A binder for this Hpt domain-containing protein from Burkholderiales faces a mixed chemical problem. It must cover a helical surface of methionines, leucines and phenylalanines while accommodating the charged and polar groups around them.

Target sequence: MSTTSQNGQGFTFLDVERALDQVGDVAALHEMLDMLQDSLERDVPKIAALLAEGNVKSANRLLHALKGFIPIFCIDALCDHVTRVETFSKTASAEDVTPLYAVLRNDLEKLQSDIDHYMG

Starting minibinder, 70 residues: QEEERRRRRRRRILIALLLRFQALAAAGSESSEEEAKVLKKELEKAIKEYPDDDLKDFAEDILNSFREAQ

Folding the sequences together gives this model.
Amino acid sequence: MSTTSQNGQGFTFLDVERALDQVGDVAALHEMLDMLQDSLERDVPKIAALLAEGNVKSANRLLHALKGFIPIFCIDALCDHVTRVETFSKTASAEDVTPLYAVLRNDLEKLQSDIDHYMG
Amino acid sequence: QEEERRRRRRRRILIALLLRFQALAAAGSESSEEEAKVLKKELEKAIKEYPDDDLKDFAEDILNSFREAQ
Repeated sequence: MSTTSQNGQGFTFLDVERALDQVGDVAALHEMLDMLQDSLERDVPKIAALLAEGNVKSANRLLHALKGFIPIFCIDALCDHVTRVETFSKTASAEDVTPLYAVLRNDLEKLQSDIDHYMG
Repeated sequence: QEEERRRRRRRRILIALLLRFQALAAAGSESSEEEAKVLKKELEKAIKEYPDDDLKDFAEDILNSFREAQ
């Protein structure tokens, strides 16, 4: 019974084949994923904190950066999810964005696990 | 073949600069202002040399967000 793979590579959201096609070699991909992981470790909790402070503009800026980076490395399902939350955060209150971001955060944490698993 | 390899190299350079720039903006220290100026110029050059449009709007947004954070 299959339990974890969402894209045929043994990962939930990470798309190694797409990323390799874009960057051209494994060493470069490793360096970029290390940088992306650092960014996620910093920004995933920071977005939650900014929303808790009512600072939806700053949370949107961080979500916007994720919207740009995620398509390089990840399957479309995660890209679409990030885009929906980012777009909503342009016009909605922090109170309204918070529950949507909580759901997105779960997926972003699975991406972090995928990156850890790939890099090893 | 050669054109595709050149395109992937320029894409890789642009992506790496964007990730470094975002990390530098998050750090927010005064010593990073000089590094940020150098990185900003490298990013602007990489955007101009990048042959496709798929990352240009995002890269310009990242540049503008740094200016607004200062």

Every structure and outcome here is a computed prediction, with no measurement behind it.

At the outset, binder helix 1 lays I15, L18 and L19 across a patch formed by target M32, M35, F69 and I72, while binder R11 and R12 hydrogen-bond to target Q22 and the V23 backbone, respectively. From helix 3, binder F58 rests on target A65, G68 and F69. Each mutant is compared with the parent sequence, meaning the best design so far.

The pair A16Y and L63V appears beneficial to predicted binding. In helix 1, alanine only grazes target M32 and M35, whereas tyrosine settles against M35. Position 63, in helix 3, has no lasting target contact with either side chain. Aromatic rings pair well with methionine, but neither substitution is tested alone. Both enter the parent sequence, despite the loss of a salt bridge from binder R12 to target D25.

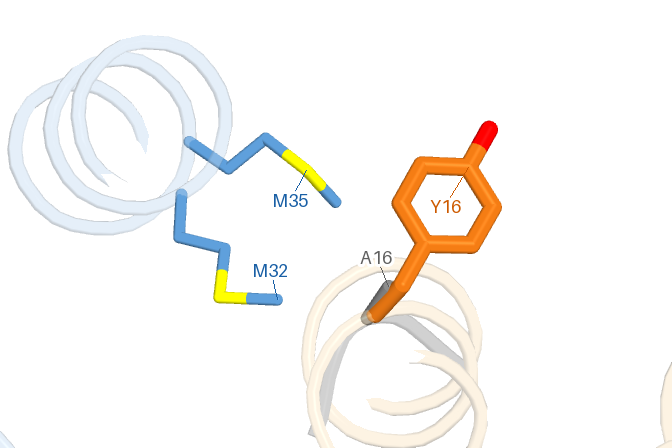
A16Y beside target M32 and M35, with the old side chain gray, the new one orange and target residues blue. Throughout, dashed lines are the polar contacts of just the one model drawn; the text goes by what most predictions agree on, which may be fewer bonds.

If R8N and R11Q are applied together, binding is predicted to fall sharply. In the parent sequence, R8 skirts target D21, V23 and G24, and R11 lies against target Q22 and hydrogen-bonds to it. The mutant cannot be placed reliably on the target, so its contacts are unknown.

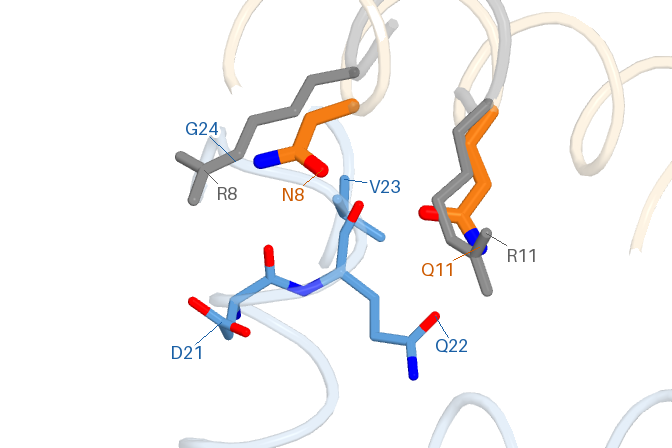
R8N and R11Q, laid onto the earlier pose, near target D21, Q22, V23 and G24.

The model suggests that Q22H leaves affinity higher than before. The binder's glutamine, in helix 1, leans on target A65 and F69. Histidine retains F69 and adds a hydrogen bond to target D43, while binder L19 reaches target L36. A compact polar ring plausibly suits this boundary between an aromatic group and a carboxylate. H22 is carried forward.

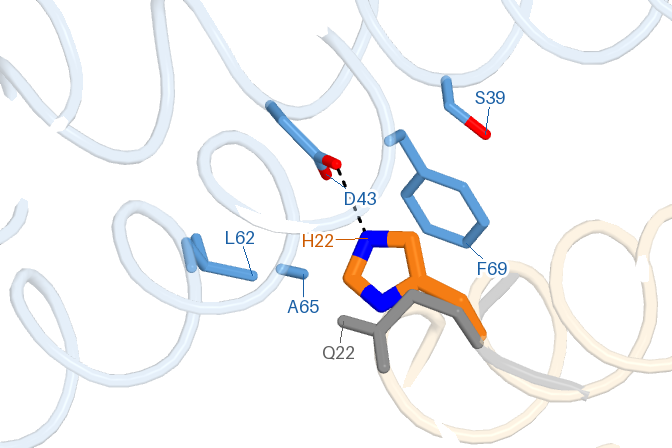
Q22H among target S39, D43, L62, A65 and F69.

In silico, H22K should lower affinity greatly. Lysine still touches target F69 and forms a salt bridge with D43, but binder R12 loses target M32 and binder L19 loses target L36. The charge pair apparently cannot make up for the fit that histidine allows.

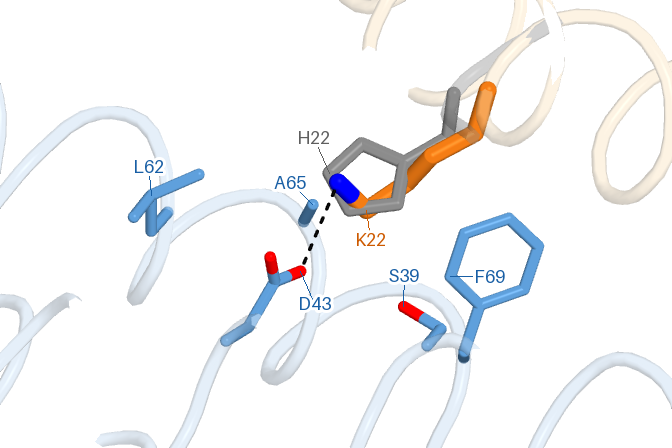
H22K among target S39, D43, L62, A65 and F69.

The takeaway for A23N is that predicted binding improves. Alanine at this helix 1 position scarcely reaches target S39 and R42. Asparagine sits against S39 and hydrogen-bonds to R42 and the target's M35 backbone, probably helped by an amide that both donates and accepts. Binder L19 also gains target F73. N23 joins the parent sequence.

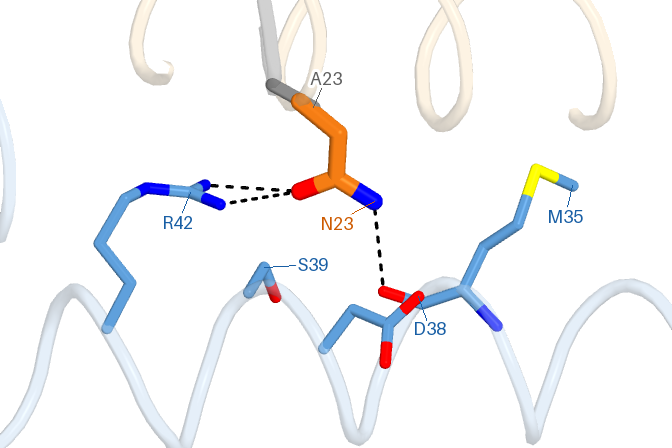
A23N with target M35, D38, S39 and R42.

L19Y appears strongly detrimental to modelled binding. Leucine nestles among target M32, M35, L36, F69 and F73. Tyrosine loses M32, and packing also lapses between binder R11 and target Q22 and between binder N23 and target S39. This nonpolar hollow seems poorly suited to a larger, hydroxyl-bearing ring.

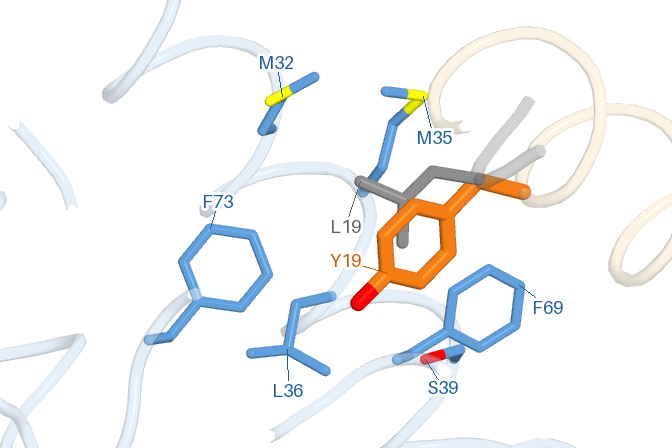
L19Y amid target M32, M35, L36, S39, F69 and F73.

With R8N and F58H applied, binding is expected to drop steeply. Position 8 loses its faint contact with target D21 through G24. Histidine at 58 gives up target A65 and F69, lying instead along H64, K67 and G68 with hydrogen bonds to the target backbone. Binder R12 also loses its bond to target V23. Reduced nonpolar packing and lost positive charge are both possible causes.

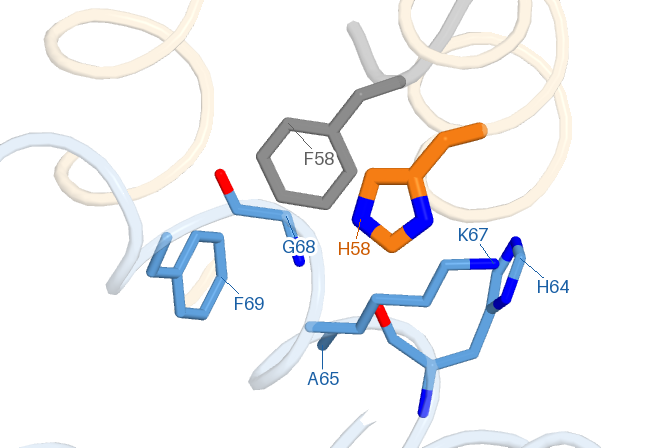
F58H beside target H64, A65, K67, G68 and F69.

The model suggests that R7D leaves affinity about where it was. Neither side chain at this helix 1 position engages the target, which may explain why even a charge reversal is tolerated. The parent sequence keeps R7.

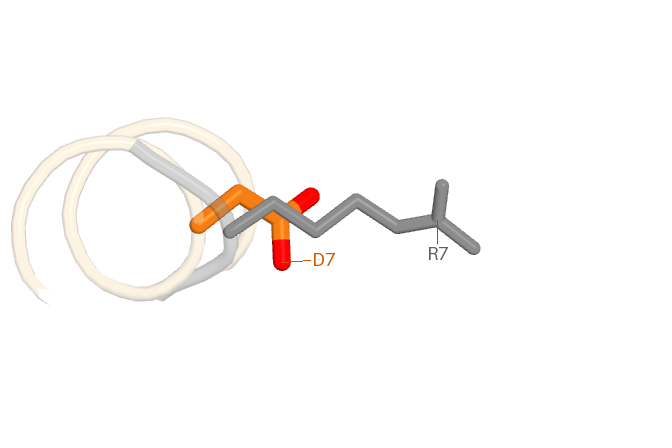
R7D, with no target residue near enough to draw.

In silico, E30P should not appreciably alter affinity. Proline can disrupt a helix, but this helix 2 position makes no sustained target contact before or after. The substitution is not retained.

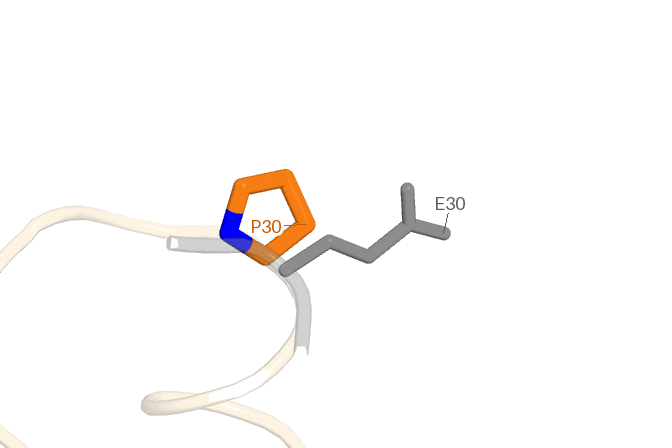
E30P, with no target residue within drawing range.

For R8E, the upshot is that predicted binding deteriorates badly. Arginine only brushes target D21 through G24, and glutamate makes no stable contact, yet binder R11 loses its hydrogen bond to target Q22. Since target D21 and D25 are acidic, positive charge may help here at a distance. That reading also fits the mutants containing R8N.

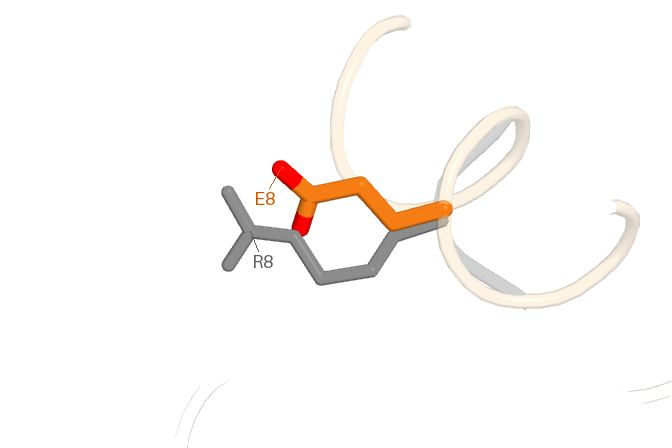
R8E, with the old binder laid onto the new pose and no target residue close enough to draw.

Together, Y16L and N23D appear detrimental to computed binding. Leucine keeps target E31 but exchanges M35 for M32. Aspartate forms a salt bridge with target R42 but loses S39 and the bond to the M35 backbone, as expected of a side chain with no hydrogen to donate. Either substitution could be responsible.

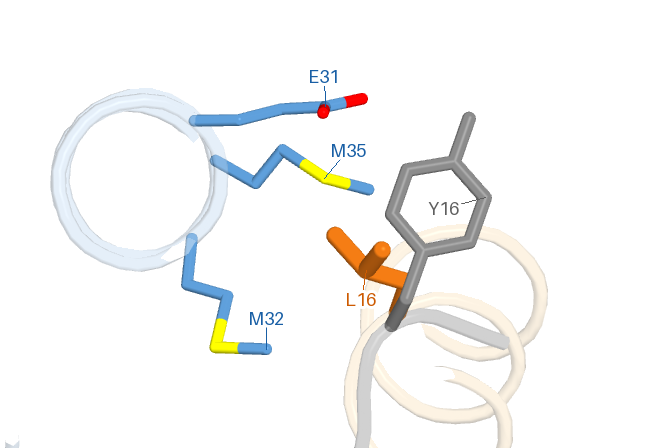
Y16L beside target E31, M32 and M35.

If N23Q is applied, binding is predicted to go down. The longer amide hydrogen-bonds to target D38 in place of asparagine's contacts with M35, S39 and R42, and binder A26 also parts from R42. One extra methylene seems to carry the amide past its former partners.

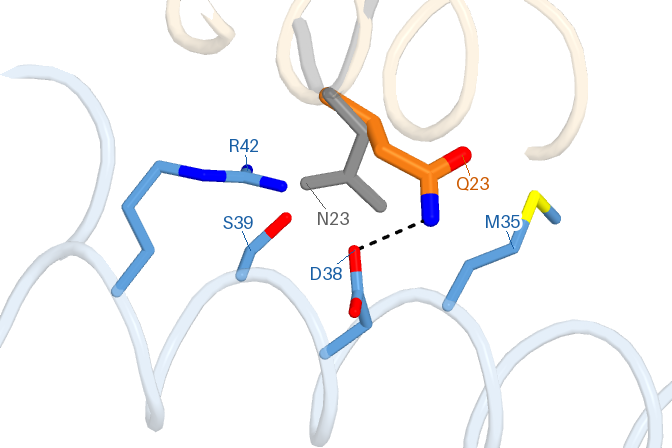
N23Q with target M35, D38, S39 and R42.

The model suggests that L55K leaves affinity far lower than before. In helix 3, leucine lightly touches target I72, and lysine presses against it. Binder R12 regains its salt bridge to target D25 but loses its bond to the V23 backbone. That rearrangement, or the cost of placing a charge beside isoleucine, may underlie the decline.

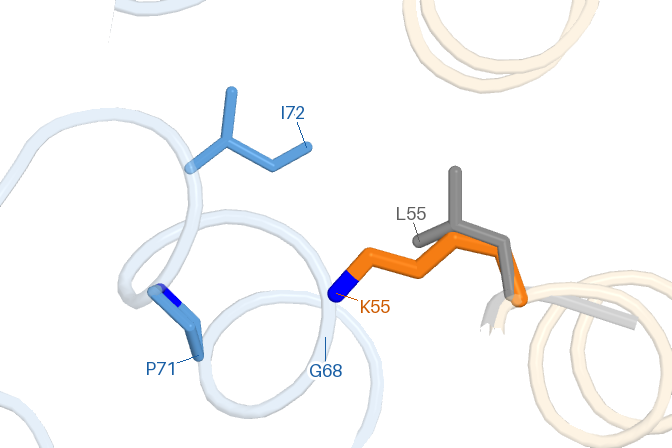
L55K near target G68, P71 and I72.

In silico, I13H with S65E should leave affinity essentially unchanged. Position 13, in helix 1, stays clear of the target. In helix 3, serine rests on target R61, whereas glutamate merely skims R61 and H64 without forming a salt bridge. Neither substitution is kept.

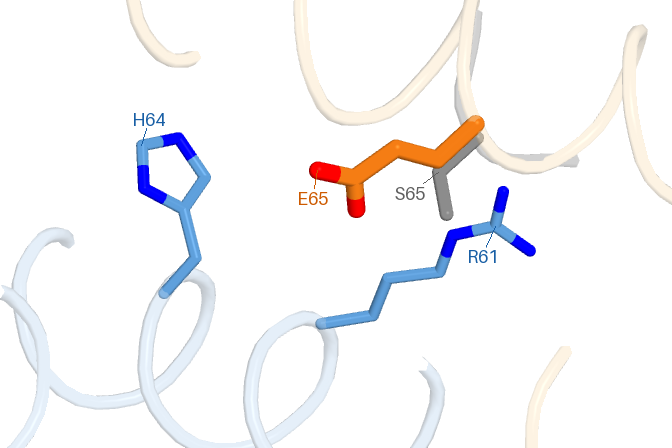
S65E near target R61 and H64.

The takeaway for N23M is that modelled binding deteriorates severely. Methionine spreads over target D38, S39 and R42, and its backbone hydrogen-bonds to R42, but asparagine's side-chain bonds to R42 and the M35 backbone are gone. Packing seems a poor replacement for those directional interactions.

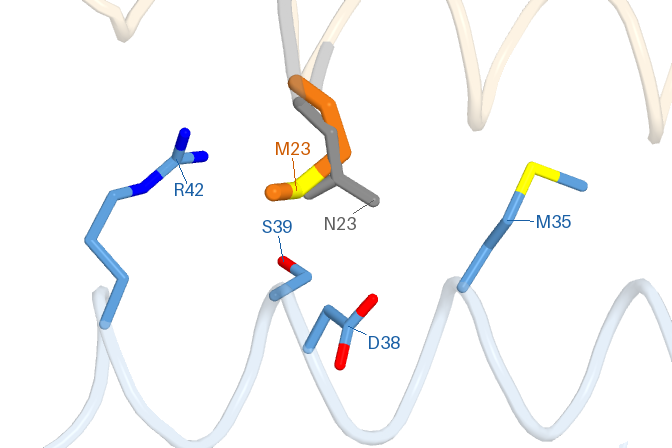
N23M with target M35, D38, S39 and R42.

R20I appears inconsequential for predicted binding. In helix 1, isoleucine turns arginine's glancing contact with target M35 into firmer packing, while binder L19 loses target F73. With no clear net gain, R20 stays.

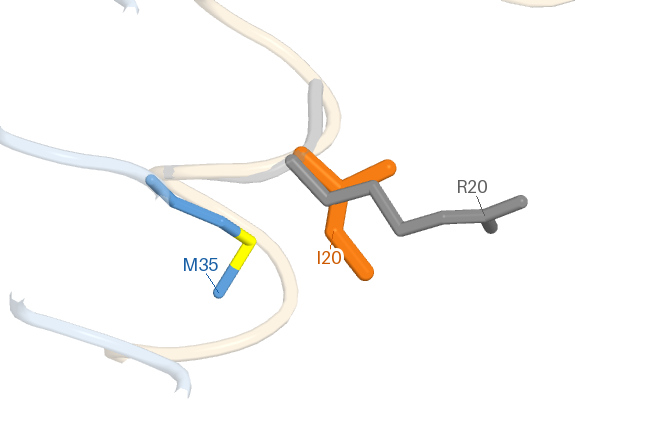
R20I beside target M35.

If R20K is applied, binding is expected to stay about level. Lysine preserves both the charge and the marginal contact with target M35, and the parent sequence stands.

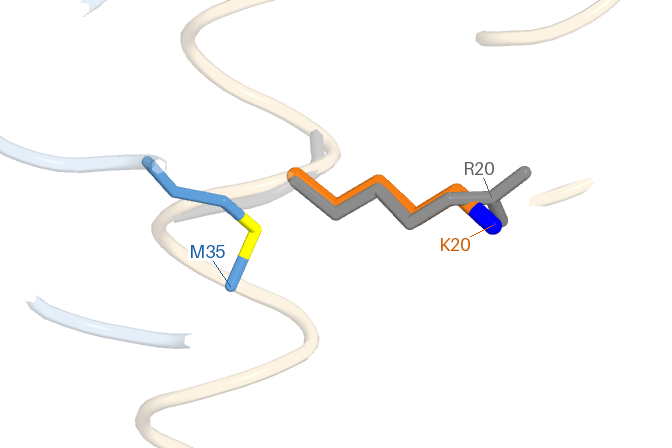
R20K beside target M35.

The model suggests that L19F leaves affinity lower than before. Like tyrosine, phenylalanine keeps target M35, L36, F69 and F73 but loses M32, and here binder R12 also releases target V23. Both rings fare worse than leucine, which points to shape, and tyrosine's hydroxyl may explain its larger penalty.

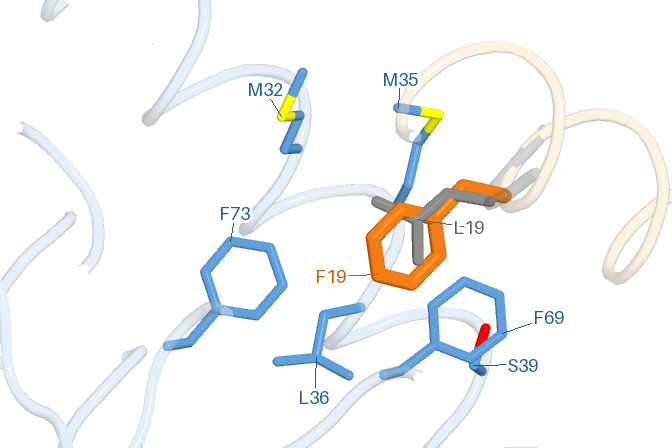
L19F amid target M32, M35, L36, S39, F69 and F73.

In silico, R20L should make little difference to affinity. Leucine, like arginine, hardly meets target M35, and it is not adopted. Binder L19 again loses target F73 without evident cost, suggesting that this contact is dispensable.

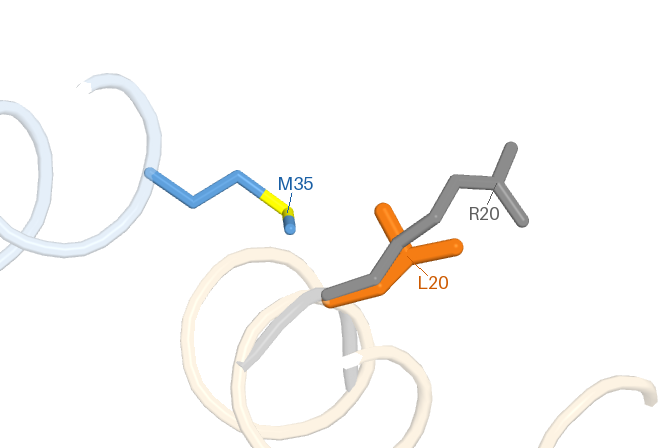
R20L beside target M35.

The best design overall carries A16Y, Q22H, A23N and L63V. Its interface is modelled with confidence, and it is predicted to bind far better than the starting design.

Final sequence: QEEERRRRRRRRILIYLLLRFHNLAAAGSESSEEEAKVLKKELEKAIKEYPDDDLKDFAEDIVNSFREAQ

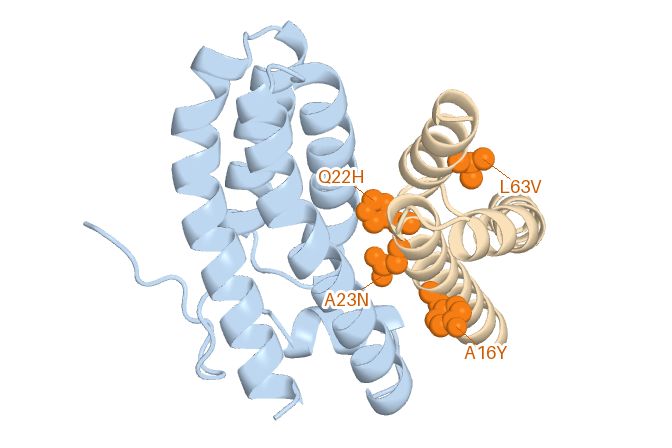
The final complex, with the target pale blue, the binder pale orange and side chains that differ from the start as orange spheres.

The predictions favor a nonpolar center, with binder I15, L18, L19 and F58 covering the target surface around M32, M35 and F69. Position 19 prefers leucine to either aromatic residue tried. Beside it, polar groups of the proper reach do best: histidine at 22, between target D43 and F69, and asparagine at 23, between target R42 and the M35 backbone. Arginines at binder positions 8, 11 and 12 suit the target stretch from D21 to D25, and tyrosine at 16 covers target M35. Support for binder R11, Y16 and F58 comes from paired substitutions, and for R12, I15 and L18 from contacts alone.

Binder positions 7, 13, 20, 30 and 65 tolerate the changes tried. The predictions disfavor glutamate at 8, aromatic bulk at 19, lysine at 22 or 55, and longer side chains at 23. On this surface, a new salt bridge is not enough to raise predicted affinity when existing packing or hydrogen bonds to the target backbone are lost with it.